Substitutions in a minibinder directed at a Fictibacillus DUF5659 protein

The target was a DUF5659 domain-containing protein from Fictibacillus, possibly a single domain of it, and the binder was an 87-residue miniprotein.

Target sequence: MTASQEYFEEKAKIDLLLNQGYTITKVTENLDGATVVFEAANQRNQEVLLIETADARKYFSSIMVSLQKNLTLAE

Starting binder sequence: SHELDWDPVLKEQNDPEFRAQSGTLFGYMRELDNATSVKEAKARIQGILDSIDAMNLSPEEKEAMKVIIRSHGRATLEILAAEEAAQ

This is the structural model for those sequences.
């Protein structure tokens, strides 16, 4: 799988969860990438994605700006 | 802790302050995206962080903006470093 294919697959996973109505509730950056927690509106379903490619992390940081009003540092 | 607690409250609100702050961050992201070397990107990241520190904002607001810029910047540096290693 090429690097561009990895990016598109990671972007597609993010887009799918957002299109299904999941909201982002937590973002943690570490040596392996960005771990993002998505929660369904009913709060009974949770999905966790590890976003590894640098291009997908750039895409995601733009999403953080465009989709969310409140940015807080969390425990 | 450098974790973001992403709270999607009031996404539909037409808040001029939110739009202005978002526009500023997108501008900084464009500056980083236009960098063509690791050296240039590092200089731009530092300049952007210094600009945020100079804003008339609370320390919490400054840190929230800087977290986003550092995240975007880290990814930008990674891409450019890989490109330079391939030359």

The site comprised a helical stretch of the target, bearing nonpolar Ala54, Met64 and Val65 and basic Arg57 and Lys58, and a strand bearing Glu29. The starting binder met it mainly through helices 2 and 4. All structures and binding outcomes were computed predictions, not measurements. Below, residues belong to the binder unless identified as the target's.

1. After substitution of lysine 11 to arginine and arginine 74 to isoleucine, the binder was predicted to hold the target far more loosely than the starting design did. Lys11 had no stable contact, whereas Arg74 in helix 4 had formed a salt bridge with target Glu29, which isoleucine could not supply. The mutant could not be placed reliably, leaving the cause uncertain.

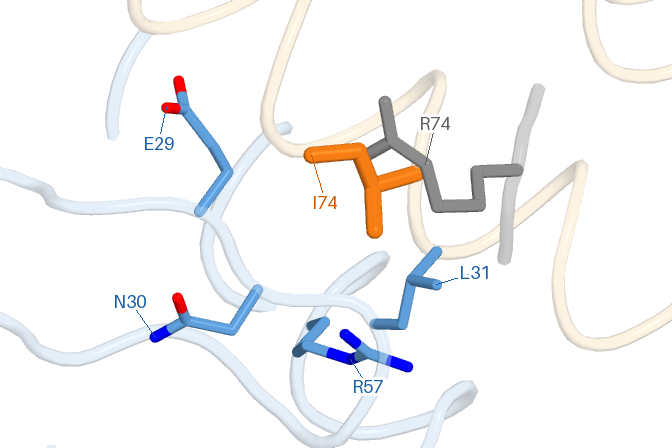
Arginine 74 to isoleucine near target Glu29 and Arg57, with the old side chain gray, the new one orange and target residues blue. The close-ups each come from a single predicted structure, whose polar contacts are dashed; the discussion ignores those that don't recur across predictions.

2. With lysine 11 to glutamate, alanine 75 to serine and isoleucine 79 to phenylalanine, predicted affinity was far lower than that of the current lead, still the starting design. Ala75 and Ile79 had both rested against target Ala54. No dependable complex emerged, but added polarity or bulk may have disturbed this patch.

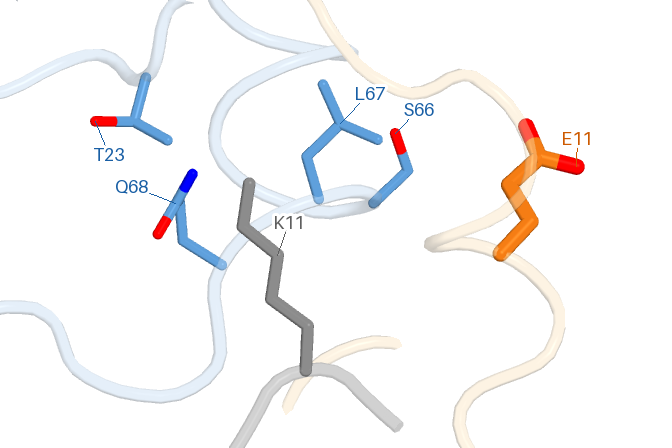
Lysine 11 to glutamate, overlaid on the earlier pose, with target Thr23 and Gln68.

3. Modelling indicated that phenylalanine 18 to tyrosine with serine 71 to lysine greatly weakened the interface. Phe18 had lain against target Gln68, and Ser71 had hydrogen-bonded to target Glu29. Lysine could in principle have paired with that glutamate, but no credible arrangement was found.

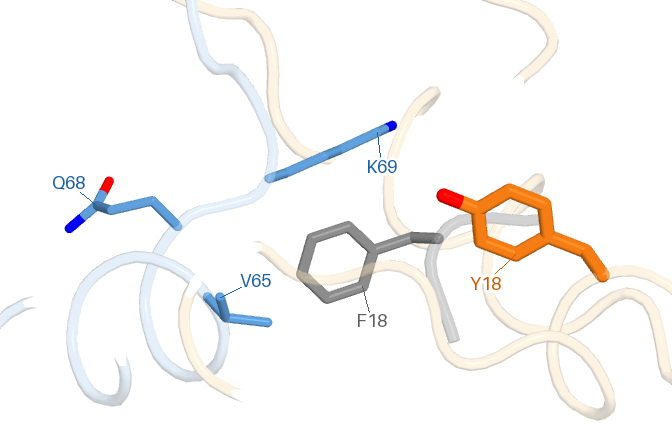
Phenylalanine 18 to tyrosine, overlaid on the earlier pose, with target Val65, Gln68 and Lys69.

4. The complex bearing lysine 11 to isoleucine and histidine 72 to glutamine was predicted to be much looser than with the current lead. His72 had contacted target Lys58 and hydrogen-bonded to target Ser61. The mutant's placement was uncertain, and the contacts did not reveal which substitution was responsible.

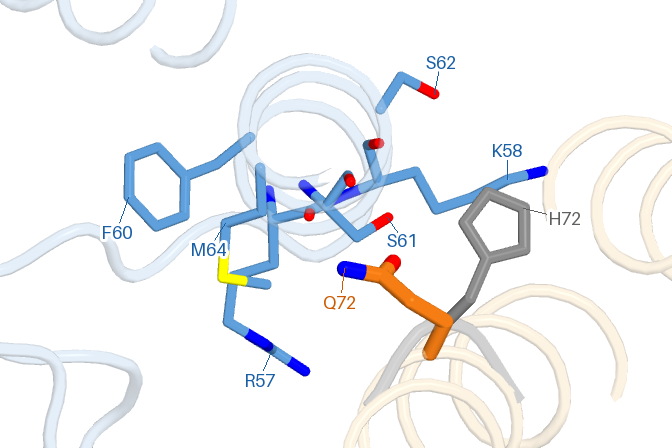
Histidine 72 to glutamine, overlaid on the earlier pose, with target Lys58 and Ser61.

5. Tryptophan 6 to phenylalanine with alanine 75 to glutamine made predicted binding far worse. Trp6 in helix 1 had covered target Met64 and Gln68, while Ala75 had sat against target Ala54 and Lys58. A smaller ring or crowding at position 75 could have contributed, although no reliable geometry was obtained.

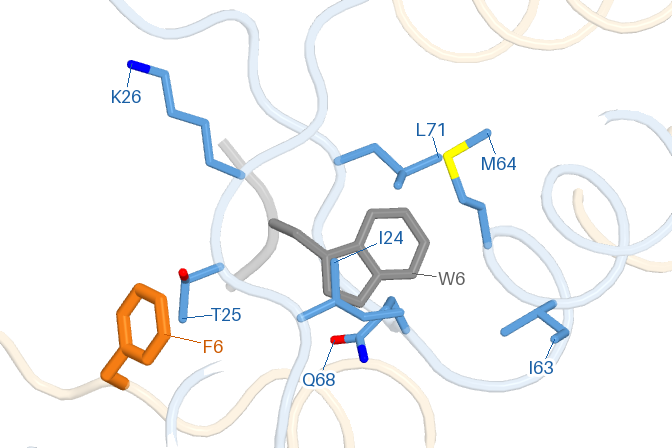
Tryptophan 6 to phenylalanine, overlaid on the earlier pose, with target Met64 and Gln68.

6. Carrying aspartate 5 to serine and serine 22 to proline, the binder was expected to bind less readily. Asp5 had no persistent contact, and Ser22 had only grazed target Val65. The mutant found no convincing position, perhaps because proline, lacking a backbone amide hydrogen, disrupted helix 2.

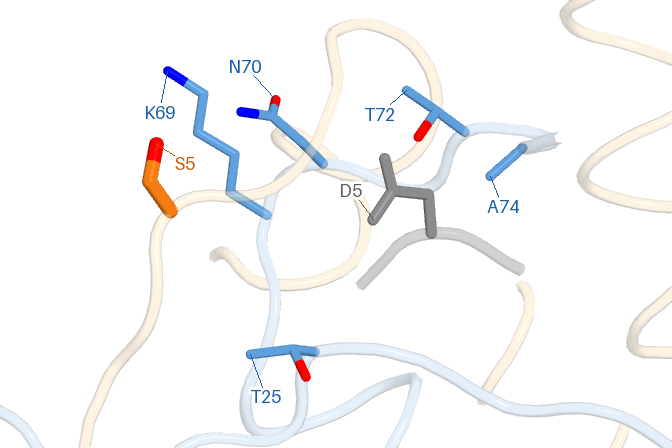
Aspartate 5 to serine, overlaid on the earlier pose, with target Thr25 and Lys69.

7. After serine 71 to lysine and arginine 74 to lysine, the modelled binder held the target far more loosely than the current lead did. Both original residues had engaged target Glu29. The mutant could not be positioned with confidence, suggesting that positive charge alone did not replace their particular geometry.

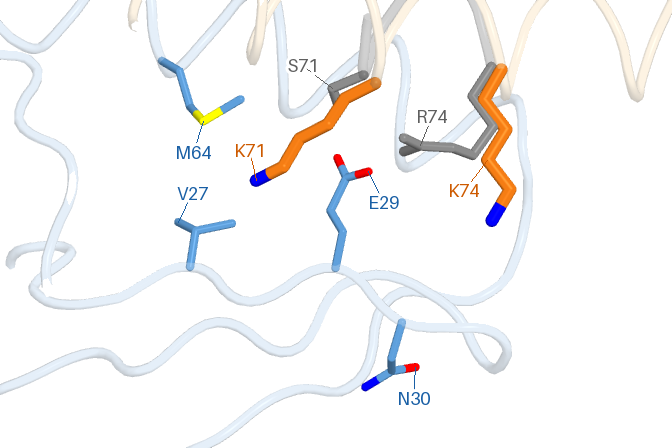
Serine 71 and arginine 74 to lysine, overlaid on the earlier pose, with target Glu29 and Asn30.

8. For leucine 25 to tyrosine with alanine 75 to methionine, computed affinity was far lower than the current lead's. Leu25 had met target Val65, and Ala75 target Ala54 and Lys58. Both replacements were larger, so crowding was plausible, though no trustworthy structure was available to show it.

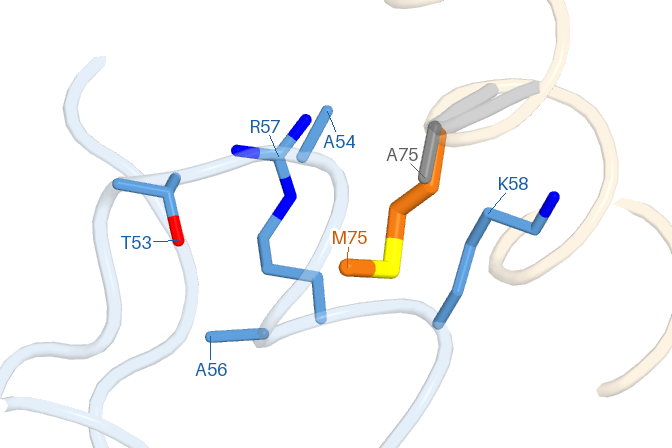
Alanine 75 to methionine, overlaid on the earlier pose, with target Ala54 and Lys58.

9. Modelling indicated that leucine 4 to alanine with phenylalanine 26 to lysine weakened the interface. Position 4 lost target Met64, and Lys26 merely brushed target Val65, where phenylalanine had spanned target Ser62, Val65 and Ser66. The binder shifted and Ile79 reached target Lys58, apparently too little to offset the lost nonpolar packing.

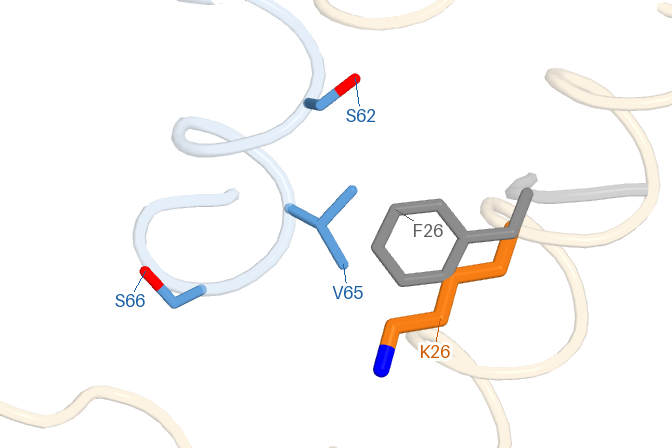
Phenylalanine 26 to lysine, with target Ser62, Val65 and Ser66.

10. The complex bearing leucine 10 to tryptophan and histidine 72 to lysine was predicted to be much looser. Leu10 had lacked a stable contact, while His72 had adjoined target Lys58, which a second lysine might repel. The mutant's orientation remained unresolved.

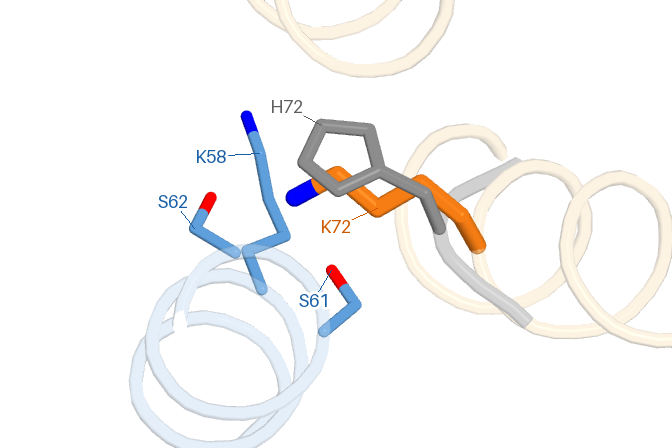
Histidine 72 to lysine, overlaid on the earlier pose, with target Lys58 and Ser61.

11. Histidine 72 to glutamine with glutamate 78 to glutamine made predicted binding far better, and this mutant became the current lead. Gln72 stayed against target Lys58 but left target Ser61, and the salt bridge from position 78 to target Arg57 became a hydrogen bond. The binder shifted, trading the salt bridge between Arg74 and target Glu29 for main-chain hydrogen bonds from Leu4 to target Glu29 and from Trp6 to target Val27. This pairing with the target strand may have explained the gain. Since Gln72 had also appeared in mutant 4, the accompanying substitution evidently mattered.

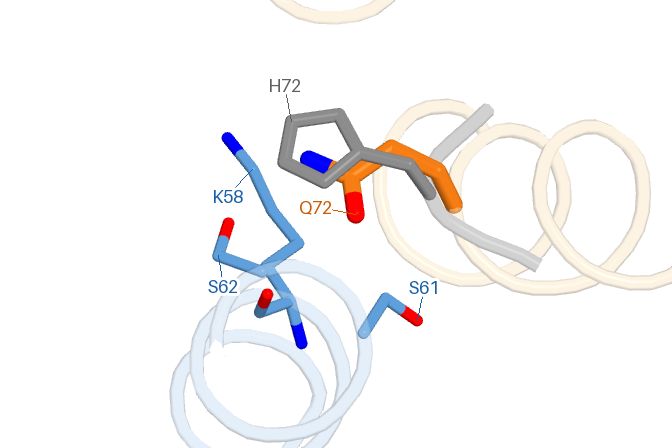
Histidine 72 to glutamine, with target Lys58, Ser61 and Ser62.

12. Carrying valine 9 to leucine and glutamine 78 back to glutamate, the binder was expected to bind more readily, and both substitutions were kept. Glu78 restored the salt bridge to target Arg57, while Leu9 skimmed target Gln68 as well as Met64. Gln72 gained a hydrogen bond to the backbone of target Lys58, although Leu10 and Met29 lost some packing. The charge pair was a plausible contributor but was not tested alone.

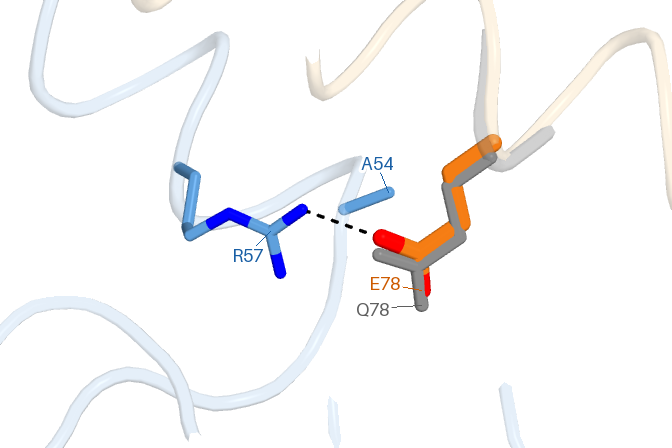
Glutamine 78 to glutamate, with target Ala54 and Arg57.

13. After leucine 4 to histidine and methionine 29 to asparagine, the binder was predicted to hold on far more loosely than the current lead. His4 lost the main-chain bond to target Glu29. In the displaced binder, Asn29 hydrogen-bonded to target Tyr59, whereas methionine had covered target Ser62 and Val65. The more polar residues thus appeared to release two anchoring points.

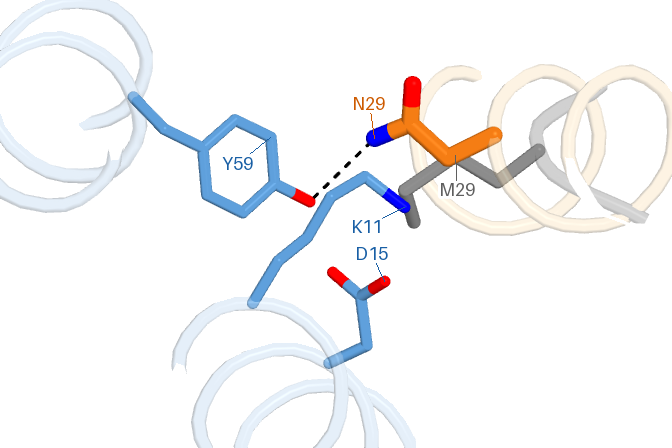
Methionine 29 to asparagine, with the old binder overlaid on the new pose and target Lys11, Asp15 and Tyr59.

14. With glutamate 3 to asparagine and serine 22 to lysine, computed affinity was lower than the current lead's. Position 3 left target Thr28. Lys22 exchanged serine's contact with target Lys69 for broader packing and a hydrogen bond to the backbone of target Ser66. However, Phe18 and Arg19 both lost target Gln68, which may have outweighed those gains.

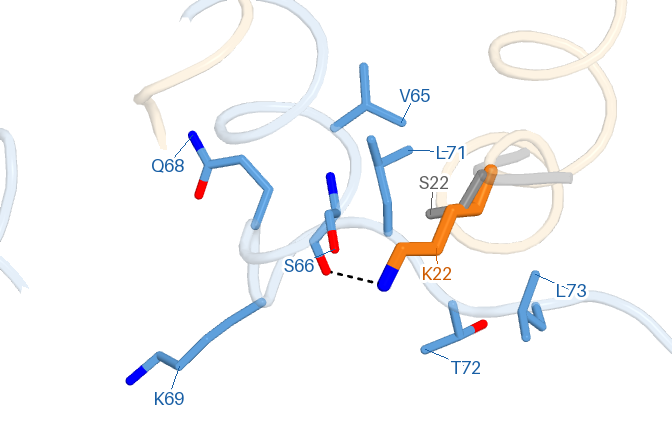
Serine 22 to lysine, with target Val65, Ser66, Gln68 and Leu71.

15. Modelling indicated that glutamate 3 to asparagine, serine 22 to lysine and glutamine 72 to tyrosine together greatly weakened the interface. Asn3 made only glancing contacts, Lys22 again bonded to target Ser66, and Tyr72 met target Lys58 without glutamine's hydrogen bond. The binder shifted, losing both main-chain bonds to the target strand and bringing Arg74 near the like-charged target Arg57. Comparison with mutant 14 suggested that tyrosine was harmful in this background.

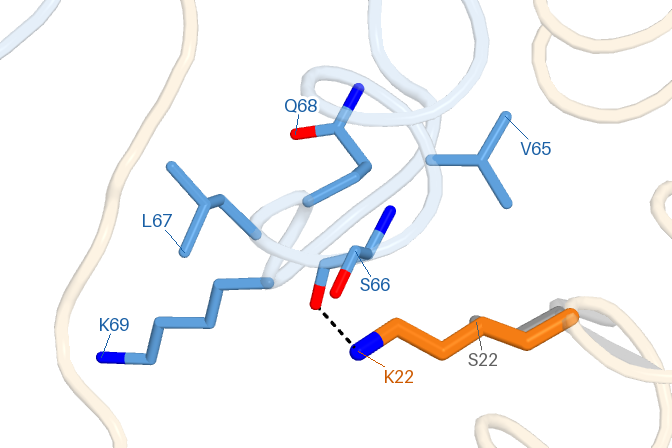
Serine 22 to lysine, with target Val65, Ser66 and Lys69.

16. The complex bearing leucine 4 to isoleucine, glutamate 61 to isoleucine and glutamine 72 to tyrosine was predicted to be tighter, and this mutant became the current lead. Ile4 preserved the packing and main-chain bond with target Glu29, while Ile61 in helix 4, like the glutamate before it, had no lasting contact. Tyr72 lay against target Lys58 without the former hydrogen bond, and Trp6 lost its main-chain bond to target Val27. These contacts did not explain the gain, although the retained position 4 anchor distinguished this mutant from the previous one.

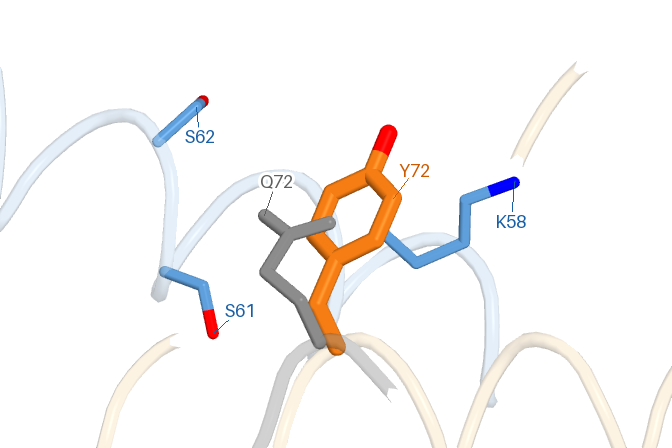
Glutamine 72 to tyrosine, with target Lys58, Ser61 and Ser62.

17. Phenylalanine 26 to tyrosine with glutamate 78 to arginine made predicted binding worse. Tyr26 remained on target Val65 and hydrogen-bonded to the backbone of target Ser62. Arg78 replaced the salt bridge to target Arg57 with adjacent positive charges, the likelier source of the loss.

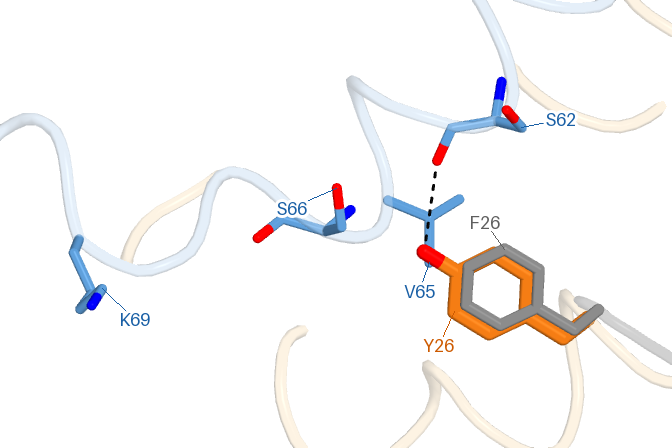
Phenylalanine 26 to tyrosine, with target Ser62, Val65 and Ser66.

18. Carrying isoleucine 4 to leucine and phenylalanine 26 to tyrosine, the binder was expected to bind about as before, and the current lead was retained. Leu4 kept the contacts with target Glu29, Tyr26 added its bond to target Ser62, and Trp6 regained its bond to target Val27. Extra hydrogen bonds thus brought no evident benefit. The apparent tolerance of Tyr26 also pointed to Arg78 as the liability in mutant 17.

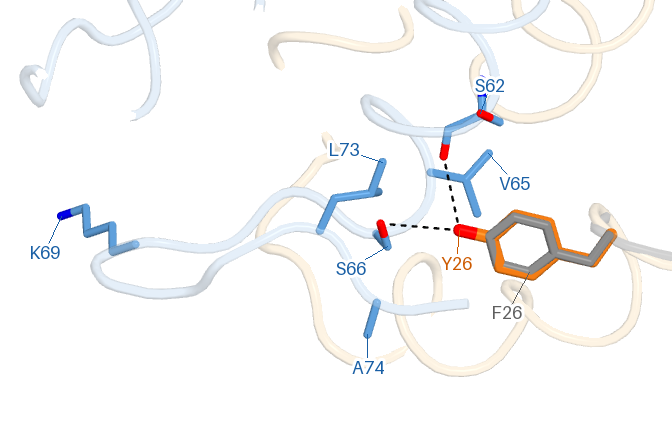
Phenylalanine 26 to tyrosine, with target Ser62, Val65 and Leu73.

19. After leucine 25 to valine and serine 71 to arginine, the modelled binder held the target far more loosely than the current lead did. Val25 still touched target Val65. Arg71 replaced serine's hydrogen bonds to target Glu29 and Ser61 with a salt bridge to that glutamate, but His2, Trp6 and Arg74 lost contacts with target Leu31, Glu29 and Asn30, respectively. The long side chain may have disturbed this network, although the smaller valine could also have contributed.

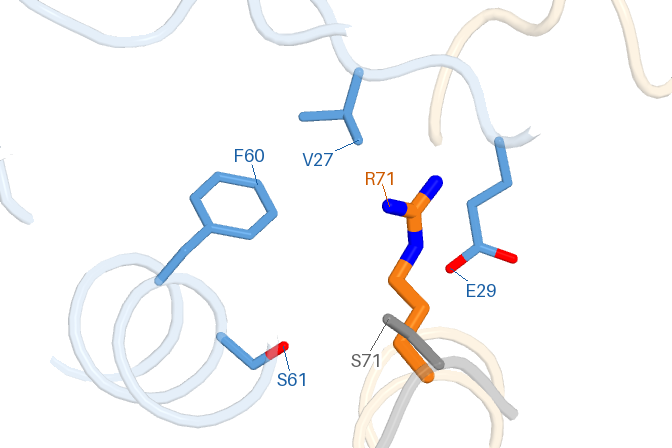
Serine 71 to arginine, with target Val27, Glu29, Phe60 and Ser61.

Mutant 16 was the best design overall, with a confidently modelled interface and far better predicted binding than the start. Its net substitutions were leucine 4 to isoleucine, valine 9 to leucine, glutamate 61 to isoleucine and histidine 72 to tyrosine.

Final binder sequence: SHEIDWDPLLKEQNDPEFRAQSGTLFGYMRELDNATSVKEAKARIQGILDSIDAMNLSPEIKEAMKVIIRSYGRATLEILAAEEAAQ

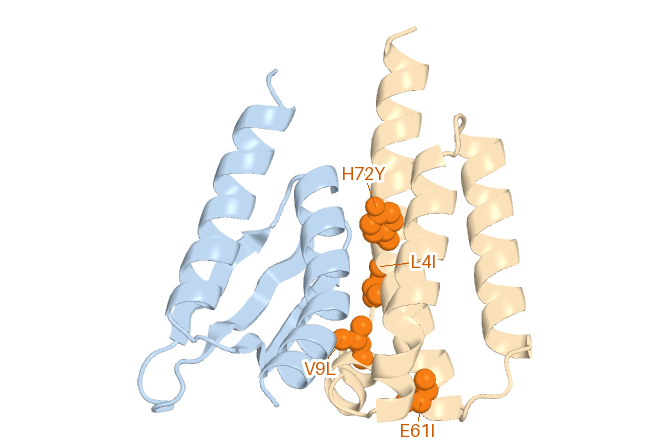
The final complex, with the target pale blue, the binder pale orange and side chains differing from the start as orange spheres.

Taken together, the predictions favored a nonpolar cluster of Leu25, Phe26, Met29 and Ile68 around target Val65, with Trp6 covering target Val27, Phe60 and Met64, and Phe18 and Arg19 against target Gln68. Along the target strand they favored leucine or isoleucine at position 4, paired through its backbone with target Glu29, and a small hydrogen-bonding serine at 71. Target Arg57 and Lys58 were matched by acidic Glu78 and Asp33, with uncharged glutamine or tyrosine at 72 depending on context, while compact Ala75 and aliphatic Ile79 met target Ala54.

Because substitutions were always combined, individual liabilities remained inferences. The predictions disfavored mutants with basic residues at 26, 71, 72 or 78, larger residues at 75, proline or lysine at 22, or polar replacements at 4 and 29. They also gave no assured reward for a new hydrogen bond or salt bridge, particularly where neighboring contacts were lost.